Engineer: The target is amidophosphoribosyltransferase from Agathobacter.

Target sequence: MNDLIQFGADILYPRRCFLCDDILEPWEKELHPACKMRLQPVGSACAACGRPVSHGQELCPSCRRRKPPYEQGKAIYLYQDEIKETMYRFKYANKREYARAFAAEAVRRYGDWIDKNAIDCIIPVPMYRKKQKARGYNQAQVFAKALSRAFERKCNRRLPVLSKGILRIVDTPALKTLTKEERYNNLKNAFQIEINMVECGKIALVVDDIFTTGATADSLARALKQAGFDKIFFLSICIGKGA

Starting minibinder: NMQGFYEDLLNDFELGLFLRVLDQNIARGNVSVDDIMDDYDRQLAQELPAWEREFQQFERDFRRRQ

The two are predicted to dock like this:
Amino acid sequence: MNDLIQFGADILYPRRCFLCDDILEPWEKELHPACKMRLQPVGSACAACGRPVSHGQELCPSCRRRKPPYEQGKAIYLYQDEIKETMYRFKYANKREYARAFAAEAVRRYGDWIDKNAIDCIIPVPMYRKKQKARGYNQAQVFAKALSRAFERKCNRRLPVLSKGILRIVDTPALKTLTKEERYNNLKNAFQIEINMVECGKIALVVDDIFTTGATADSLARALKQAGFDKIFFLSICIGKGA
Amino acid sequence: NMQGFYEDLLNDFELGLFLRVLDQNIARGNVSVDDIMDDYDRQLAQELPAWEREFQQFERDFRRRQ
Repeated sequence: MNDLIQFGADILYPRRCFLCDDILEPWEKELHPACKMRLQPVGSACAACGRPVSHGQELCPSCRRRKPPYEQGKAIYLYQDEIKETMYRFKYANKREYARAFAAEAVRRYGDWIDKNAIDCIIPVPMYRKKQKARGYNQAQVFAKALSRAFERKCNRRLPVLSKGILRIVDTPALKTLTKEERYNNLKNAFQIEINMVECGKIALVVDDIFTTGATADSLARALKQAGFDKIFFLSICIGKGA
Repeated sequence: NMQGFYEDLLNDFELGLFLRVLDQNIARGNVSVDDIMDDYDRQLAQELPAWEREFQQFERDFRRRQ
């Protein structure tokens, strides 16, 4: 029933390809076939953070030096070329329909991984409060909700999305007016967990849209473990090759 | 808006650099906040221009496609 209604709606209100932003035919899913061919998934990936690595390498140089505080990180796409514009549109052009495409691919690739690791909740990386007021929504939260729905459809188990009580403390441009000690403390303590997080044994999947240096994932995972989470996993839509 | 996107990516770059500088200084046995922040500021000045050129290239590519 939904397929016939959705097909008719797609003729009247065409969906758009998330890579090129041009109209999709009603039978096309999230991407034109040609766009899908240009979009590279992460191939050989660091076993710890999920960054691309040379064939035969188990860990990226950063993770070889120091393992991240989270158990594993994964990503769907490489952050390069046309996908950078996609991510801009997702953040700033209200392209929330892209989240369903990202979530579907995430579950196709990593649904078994989520289930195998006994992940029991999804935590979107919070946005700075000032920026959330200006932009009106958090893209990581949009992705998290879409991911929860896609996972439930495939695995028949609901993952709650936990987005309250996690504060992102500092917007870096404000640091210019601070002393060295104040800047140090703000950088060292980028996230604050303000709710009574549950007892030991909670296993969270932290999600974000773009993984670049991995600093956000490291800082948030550390704060969550200090607050009582047992294991932290990380998933991003896009990942850079390495800072 | 492009300025917001720049700031989002810059914040992650700055935090990432800070964590790397912190690790380097702790490995050397240096725990002085003043020395760590001076080291951070020095390395930031060294690395920021290349990072800014990469963002400017993205911005040029984005405008060309508009």

Analyst: All structures and binding changes here are computed predictions, not measurements.

Engineer: The starting design is our reference. True or false: with Asp12Phe and Val33Trp, the binder would outperform it.

Analyst: False, it is predicted to bind far worse. Asp12, on the binder's first helix, hydrogen-bonds to target Thr212, Thr213 and Thr216, which a phenylalanine side chain cannot do. Val33, on the second helix, rests against target Glu181 and Tyr184. The variant has no reliable placement, so either bulky replacement could be responsible.

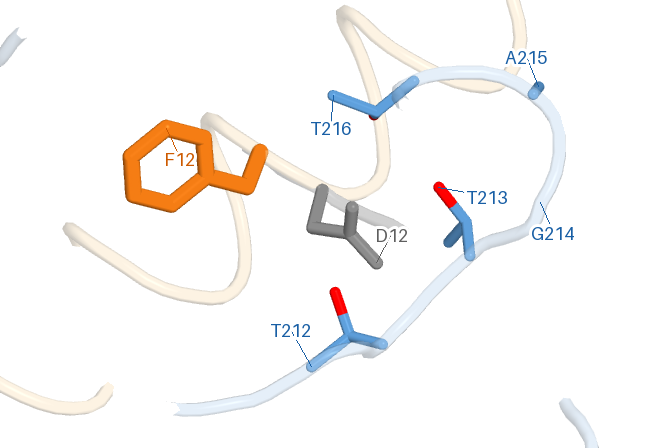
Asp12Phe near target Thr212, Thr213 and Thr216, with the old side chain gray, the new one orange and target residues blue. The close-ups each come from a single predicted structure, whose polar contacts are dashed; the text goes by what most predictions agree on, which may be fewer bonds.

Engineer: Summarise the binding consequence of Phe18Thr.

Analyst: Greatly reduced predicted binding. The binder's Phe18 lies against target Tyr184, Leu187 and Lys188, while threonine reaches only Leu187. Binder residues 12, 14 and 15 lose packing too, suggesting that the ring steadies this stretch of helix.

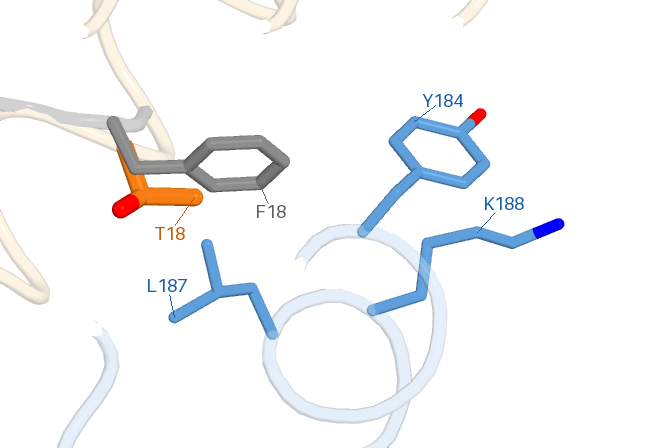
Phe18Thr with target Tyr184, Leu187 and Lys188.

Engineer: Do Leu9Ala and Leu15Gly together impair binding?

Analyst: Yes, severely, in the prediction. The binder's Leu9 only grazes the target, but Leu15 packs against target Leu187 and Ala215. Glycine removes that side chain and tends to loosen helices. That makes it the likelier cause, though the edits are not separated and no dependable complex emerges.

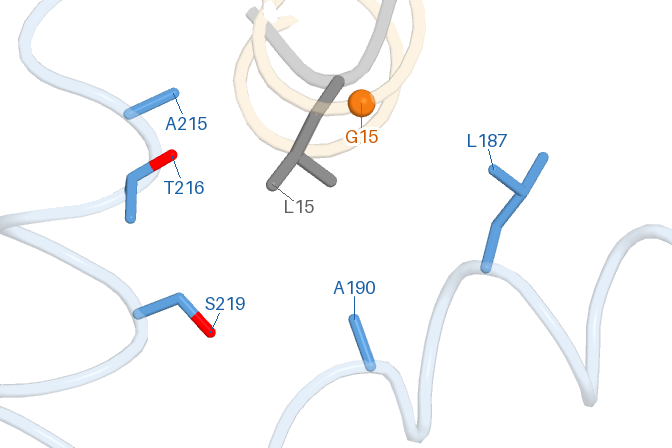
Leu15Gly with target Leu187, Ala190 and Ala215.

Engineer: Would Glu14Gln be expected to raise or lower binding?

Analyst: Raise it, most likely. The binder's Glu14 packs against target Thr172, and glutamine keeps that contact while adding a hydrogen bond. A neutral amide of similar size, able to donate as well as accept, may suit the threonine better. This variant becomes the reference.

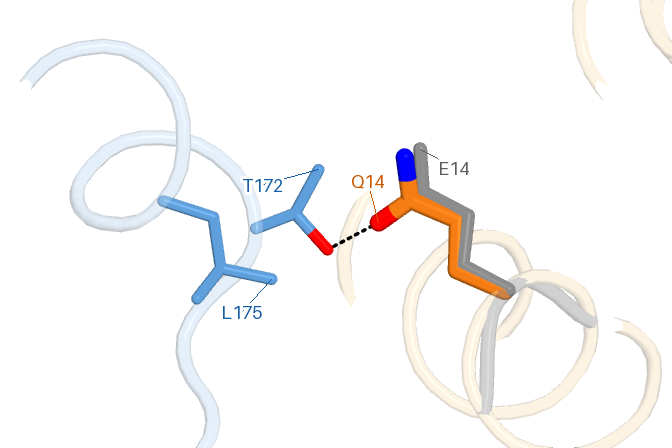
Glu14Gln with target Thr172 and Leu175.

Engineer: Is Phe5Leu with Asp41Glu a neutral change?

Analyst: No, it is predicted to be detrimental. The binder's Phe5 sits among target Tyr88, Lys91, Tyr92 and Ile210, and the smaller leucine loses Tyr88 and Ile210. On the second helix, Glu41 preserves the salt bridge to target Arg183. Lost packing is the more plausible cause, though both edits are present.

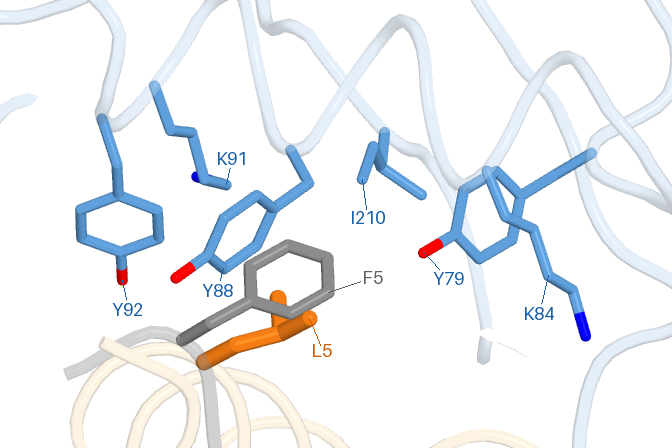
Phe5Leu with target Tyr88, Lys91, Tyr92 and Ile210.

Engineer: Do Asn11Leu and Asp34Glu weaken or strengthen the binder's grip?

Analyst: They strengthen the predicted grip. In the reference, binder Asn11 and Asp34 make only glancing contact. Leu11 packs against target Arg168, Val170 and Asp171, and the longer Glu34 reaches target Lys180. Binder Glu7 also gains a backbone hydrogen bond to target Thr172. Either edit could contribute, and both enter the reference.

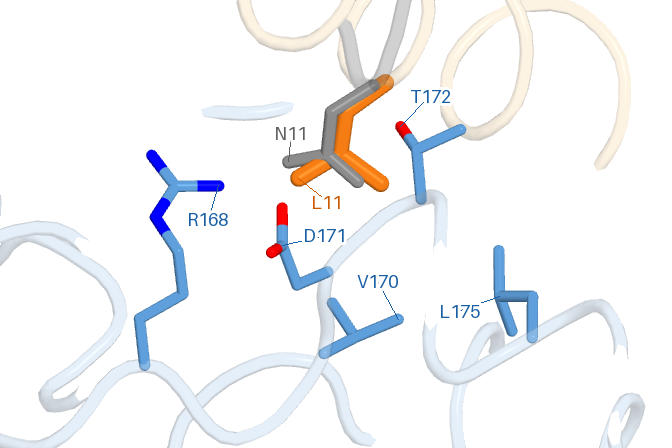
Asn11Leu with target Arg168, Val170 and Asp171.

Engineer: True or false: Leu11Ala would outperform the new reference.

Analyst: False, it is expected to underperform. Alanine gives up leucine's packing and merely brushes target Tyr128 and Thr172, while binder Glu7 loses its hold on target Thr172 and Pro173. This single edit suggests that leucine's reach matters, since even charged target residues offer carbon atoms to pack against.

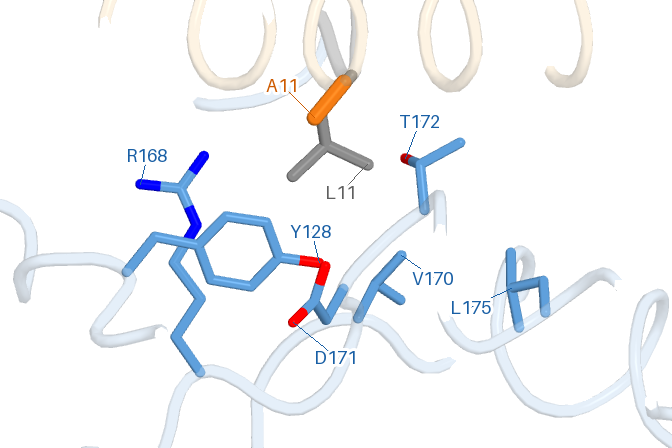
Leu11Ala with target Tyr128, Arg168, Val170, Asp171 and Thr172.

Engineer: What is the binding consequence of Leu10Lys with Leu15Asn?

Analyst: Sharply reduced predicted binding. Binder Leu10 rests on target Thr172, whereas lysine finds no lasting partner. Asn15 trades leucine's contacts with target Leu187 and Ala190 for Phe191. Contacts shift elsewhere too, so losing these nonpolar side chains may reseat the helix, with each edit's share unknown.

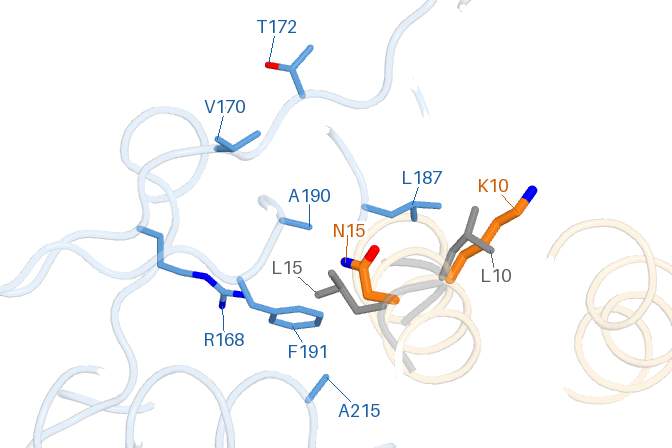
Leu15Asn and Leu10Lys with target Thr172, Leu187, Ala190 and Phe191.

Engineer: Does combining Gln14Arg, Leu22Val and Arg65Met impair binding?

Analyst: Yes, predicted binding is badly impaired. Binder Gln14 now only skims target Thr172 and Leu175, and arginine gains a salt bridge to target Asp171. However, shortening Leu22 to valine nearly removes its contact with target Tyr184. Met65, near the binder's end, still touches target Glu85 but lacks arginine's salt bridge. The losses apparently outweigh the gain.

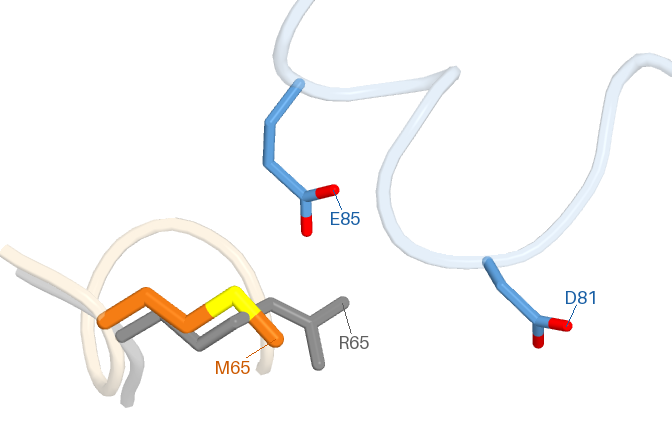
Arg65Met with target Asp81 and Glu85.

Engineer: Should Phe18Lys with Phe58Ile raise or lower binding?

Analyst: Lower it a great deal, most likely. The binder loses its ring against target Tyr184, Leu187 and Lys188, and another, on the second helix, against target Lys84 and Glu85. The resulting placement is too uncertain to read contacts from. The outcome fits Phe18Thr, but Phe58Ile may contribute.

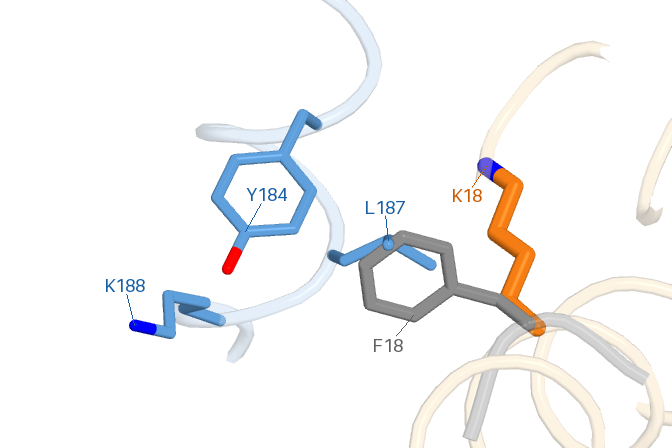
Phe18Lys with target Tyr184, Leu187 and Lys188.

Engineer: Are Glu7Asp, Asp12Glu and Val31Thr neutral together?

Analyst: No, they are predicted to be beneficial. Binder Glu12 lets go of target Thr212, keeps hydrogen bonds to Thr213 and Thr216, and reaches the backbone of Gly214, Ala215 and Thr216. Backbone NH groups suit a carboxylate, so the extra length may help, though this edit is not isolated.

Binder Asp7 keeps its backbone bond to target Thr172 but loses the Lys131 salt bridge and Pro173 packing. Position 31, in the binder's loop, has no consistent contact before or after. All three edits join the reference.

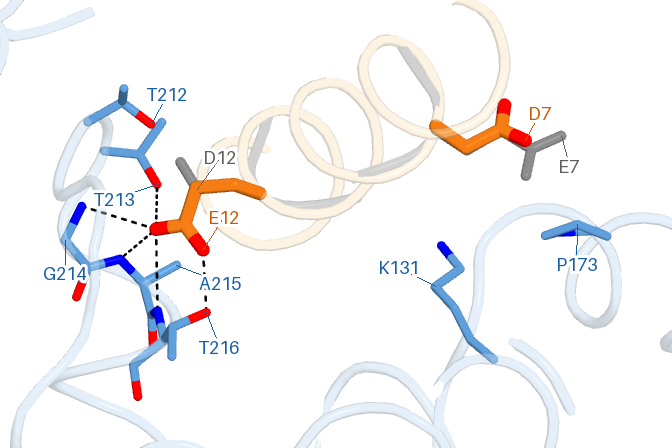
Asp12Glu and Glu7Asp with target Lys131, Pro173 and Thr212 through Thr216.

Engineer: Does Asp23Ser weaken or strengthen the grip?

Analyst: It weakens the modelled grip. Asp23, late in the binder's first helix, packs against target Arg66 and forms a salt bridge with it. Serine is uncharged and hardly reaches the arginine, so the lost charge pair is a reasonable explanation.

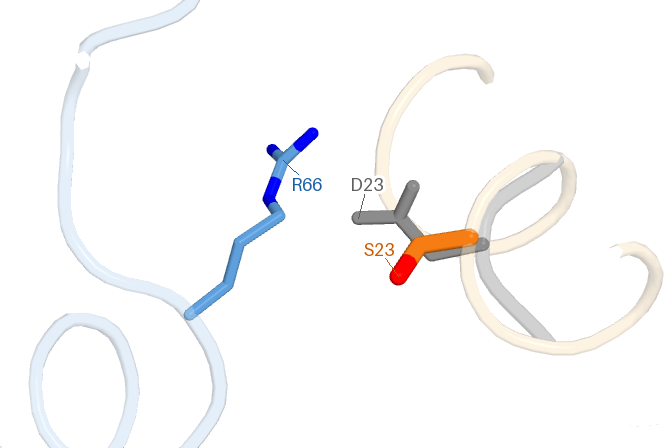
Asp23Ser with target Arg66.

Engineer: True or false: Phe5Trp would outperform the reference.

Analyst: False, it is predicted to fall far short. Tryptophan keeps phenylalanine's partners and adds target Met87. Yet binder Asn1 loses its backbone bond to target Tyr88, Asp8 its salt bridge to target Arg135, and Leu11 its packing on target Arg168. The larger ring may displace the helix at its neighbours' expense.

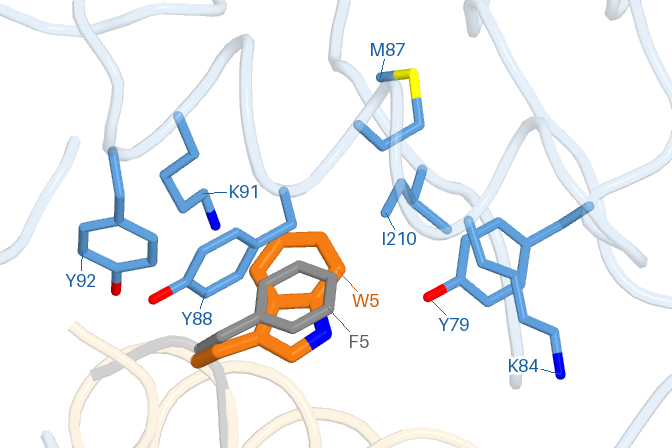
Phe5Trp with target Met87, Tyr88, Lys91, Tyr92 and Ile210.

Engineer: Summarise the effect of Asn1Val with Arg65Asn.

Analyst: Reduced predicted binding. Binder Asn1 makes a backbone hydrogen bond to target Tyr88 and packs against Tyr92, whereas valine only grazes Tyr88. Asn65 still touches target Glu85, but a neutral hydrogen bond replaces the salt bridge. Either end of the binder could account for the decline.

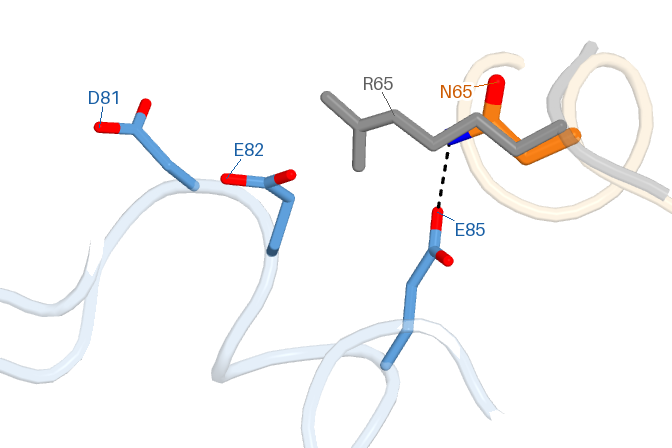
Arg65Asn with target Asp81, Glu82 and Glu85.

Engineer: Do Asn1Phe, Leu9Tyr and Leu19Lys impair binding?

Analyst: Yes, the predicted loss is large. Binder Tyr9 turns a faint contact into a hydrogen bond to target Tyr79 and packing on Ile210. Lys19 leaves target Ala215 for a hydrogen bond to Ser62 and a salt bridge to Asp218. Meanwhile, binder Phe1 loses asparagine's contacts, Phe5 loses target Ile210, and Leu11 loses target Arg168 and Asp171. The new polar contacts seem not to compensate, and no single edit can be blamed.

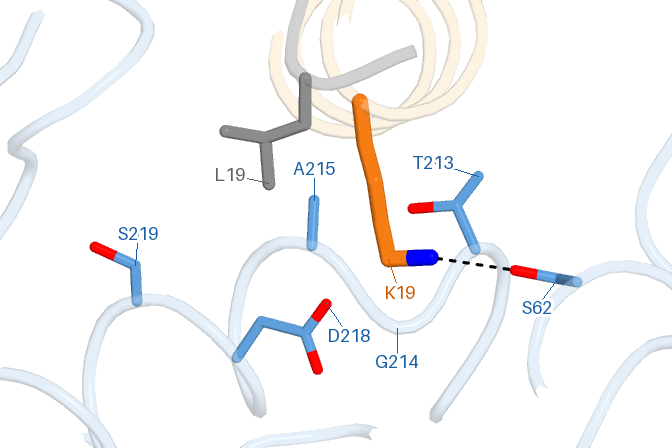
Leu19Lys with target Ser62, Ala215 and Asp218.

Engineer: Would Arg65Leu be expected to raise or lower binding?

Analyst: Lower it, most likely by a wide margin. Leucine cannot form the salt bridge to target Glu85 and scarcely touches it or Asp81. Binder Met2 and Phe5 also lose target Tyr88. Together with the methionine and asparagine variants, this suggests that the acidic patch favors a long, positive side chain.

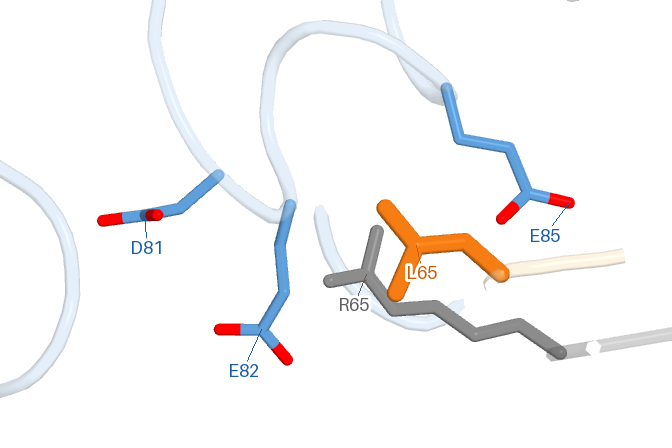
Arg65Leu with target Asp81, Glu82 and Glu85.

Engineer: Is Asn1Tyr with Asp23Val neutral?

Analyst: No, it is predicted to be strongly detrimental. Binder Tyr1 loses asparagine's contacts and just brushes target Tyr88. Val23 packs against target Arg66 without the salt bridge. This fits the serine result, although the change at position 1 clouds the comparison.

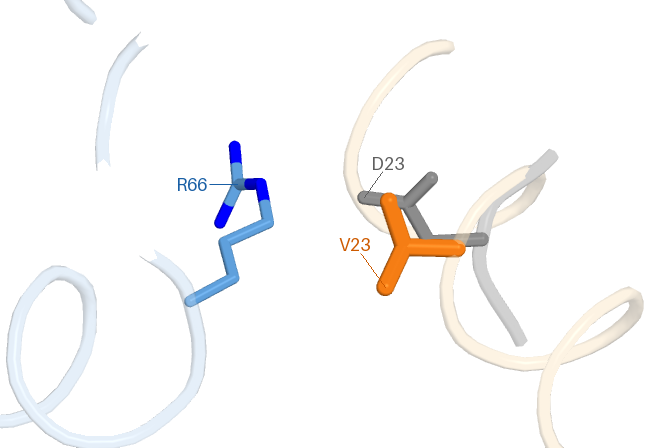
Asp23Val with target Arg66.

Engineer: Does Leu15Phe weaken or strengthen the grip?

Analyst: It weakens the predicted grip. Phenylalanine retains target Leu187, Ala190 and Ala215 and adds Thr216 and Ser219. Binder Leu11 loses target Arg168, while Glu34 gains a salt bridge to target Lys180. Crowding is possible, but the contacts do not clearly explain the result.

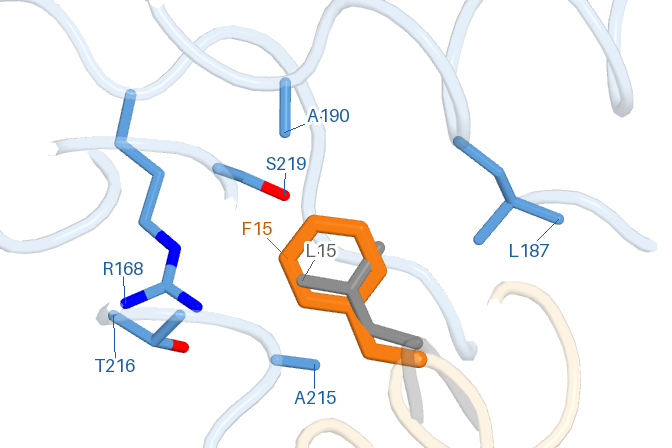
Leu15Phe with target Leu187, Ala190, Ala215, Thr216 and Ser219.

Engineer: Which design is best overall?

Analyst: The reference carrying Glu7Asp, Asn11Leu, Asp12Glu, Glu14Gln, Val31Thr and Asp34Glu. It is predicted to bind far better than the start, with a confidently modelled interface, although Gln14, Thr31 and Glu34 are not among its main contacts.

Final sequence: NMQGFYDDLLLEFQLGLFLRVLDQNIARGNTSVEDIMDDYDRQLAQELPAWEREFQQFERDFRRRQ

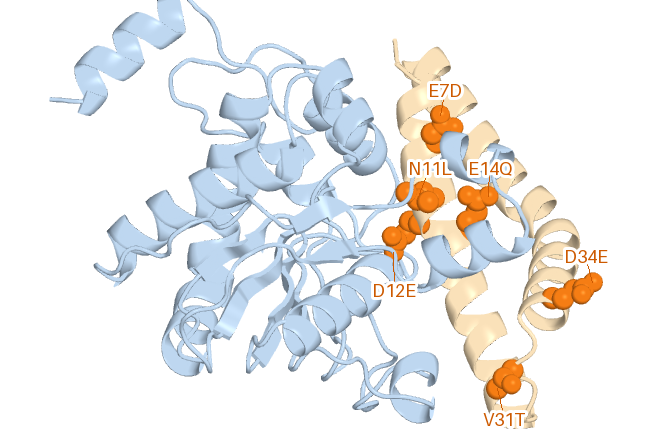
The final complex, with the target pale blue, the binder pale orange and side chains that differ from the start as orange spheres.

Engineer: What does this target want from a binder?

Analyst: The predictions favor closely sized nonpolar side chains along the first helix. Binder Phe5 fits against target Tyr88, Lys91, Tyr92 and Ile210, and Phe18 against target Tyr184, Leu187 and Lys188. Leucine suits binder position 11, beside target Arg168, Val170 and Asp171, and position 15, beside target Leu187, Ala190 and Ala215.

They also favor well-placed charges: binder Asp23 facing target Arg66, and binder Arg65 facing target Glu85. An acid at binder position 12 meets the target's Thr213 to Thr216 segment, with glutamate supported only as part of a combination. Neutral glutamine is favored over glutamate at binder position 14, and every variant replacing binder Asn1 fares worse, though always with other edits.

Binder Asp8 pairs with target Lys91, Lys131 and Arg135, while binder Asp38 and Asp41 pair with target Lys180 and Arg183. The second helix also packs against target Tyr184, Glu85 and Tyr88. No trial isolates these contributions.

The predictions argue against shrinking binder positions 11 and 18, enlarging 5 and 15, or removing the charges at 23 and 65. A side chain that touches more of the target can still lower predicted binding.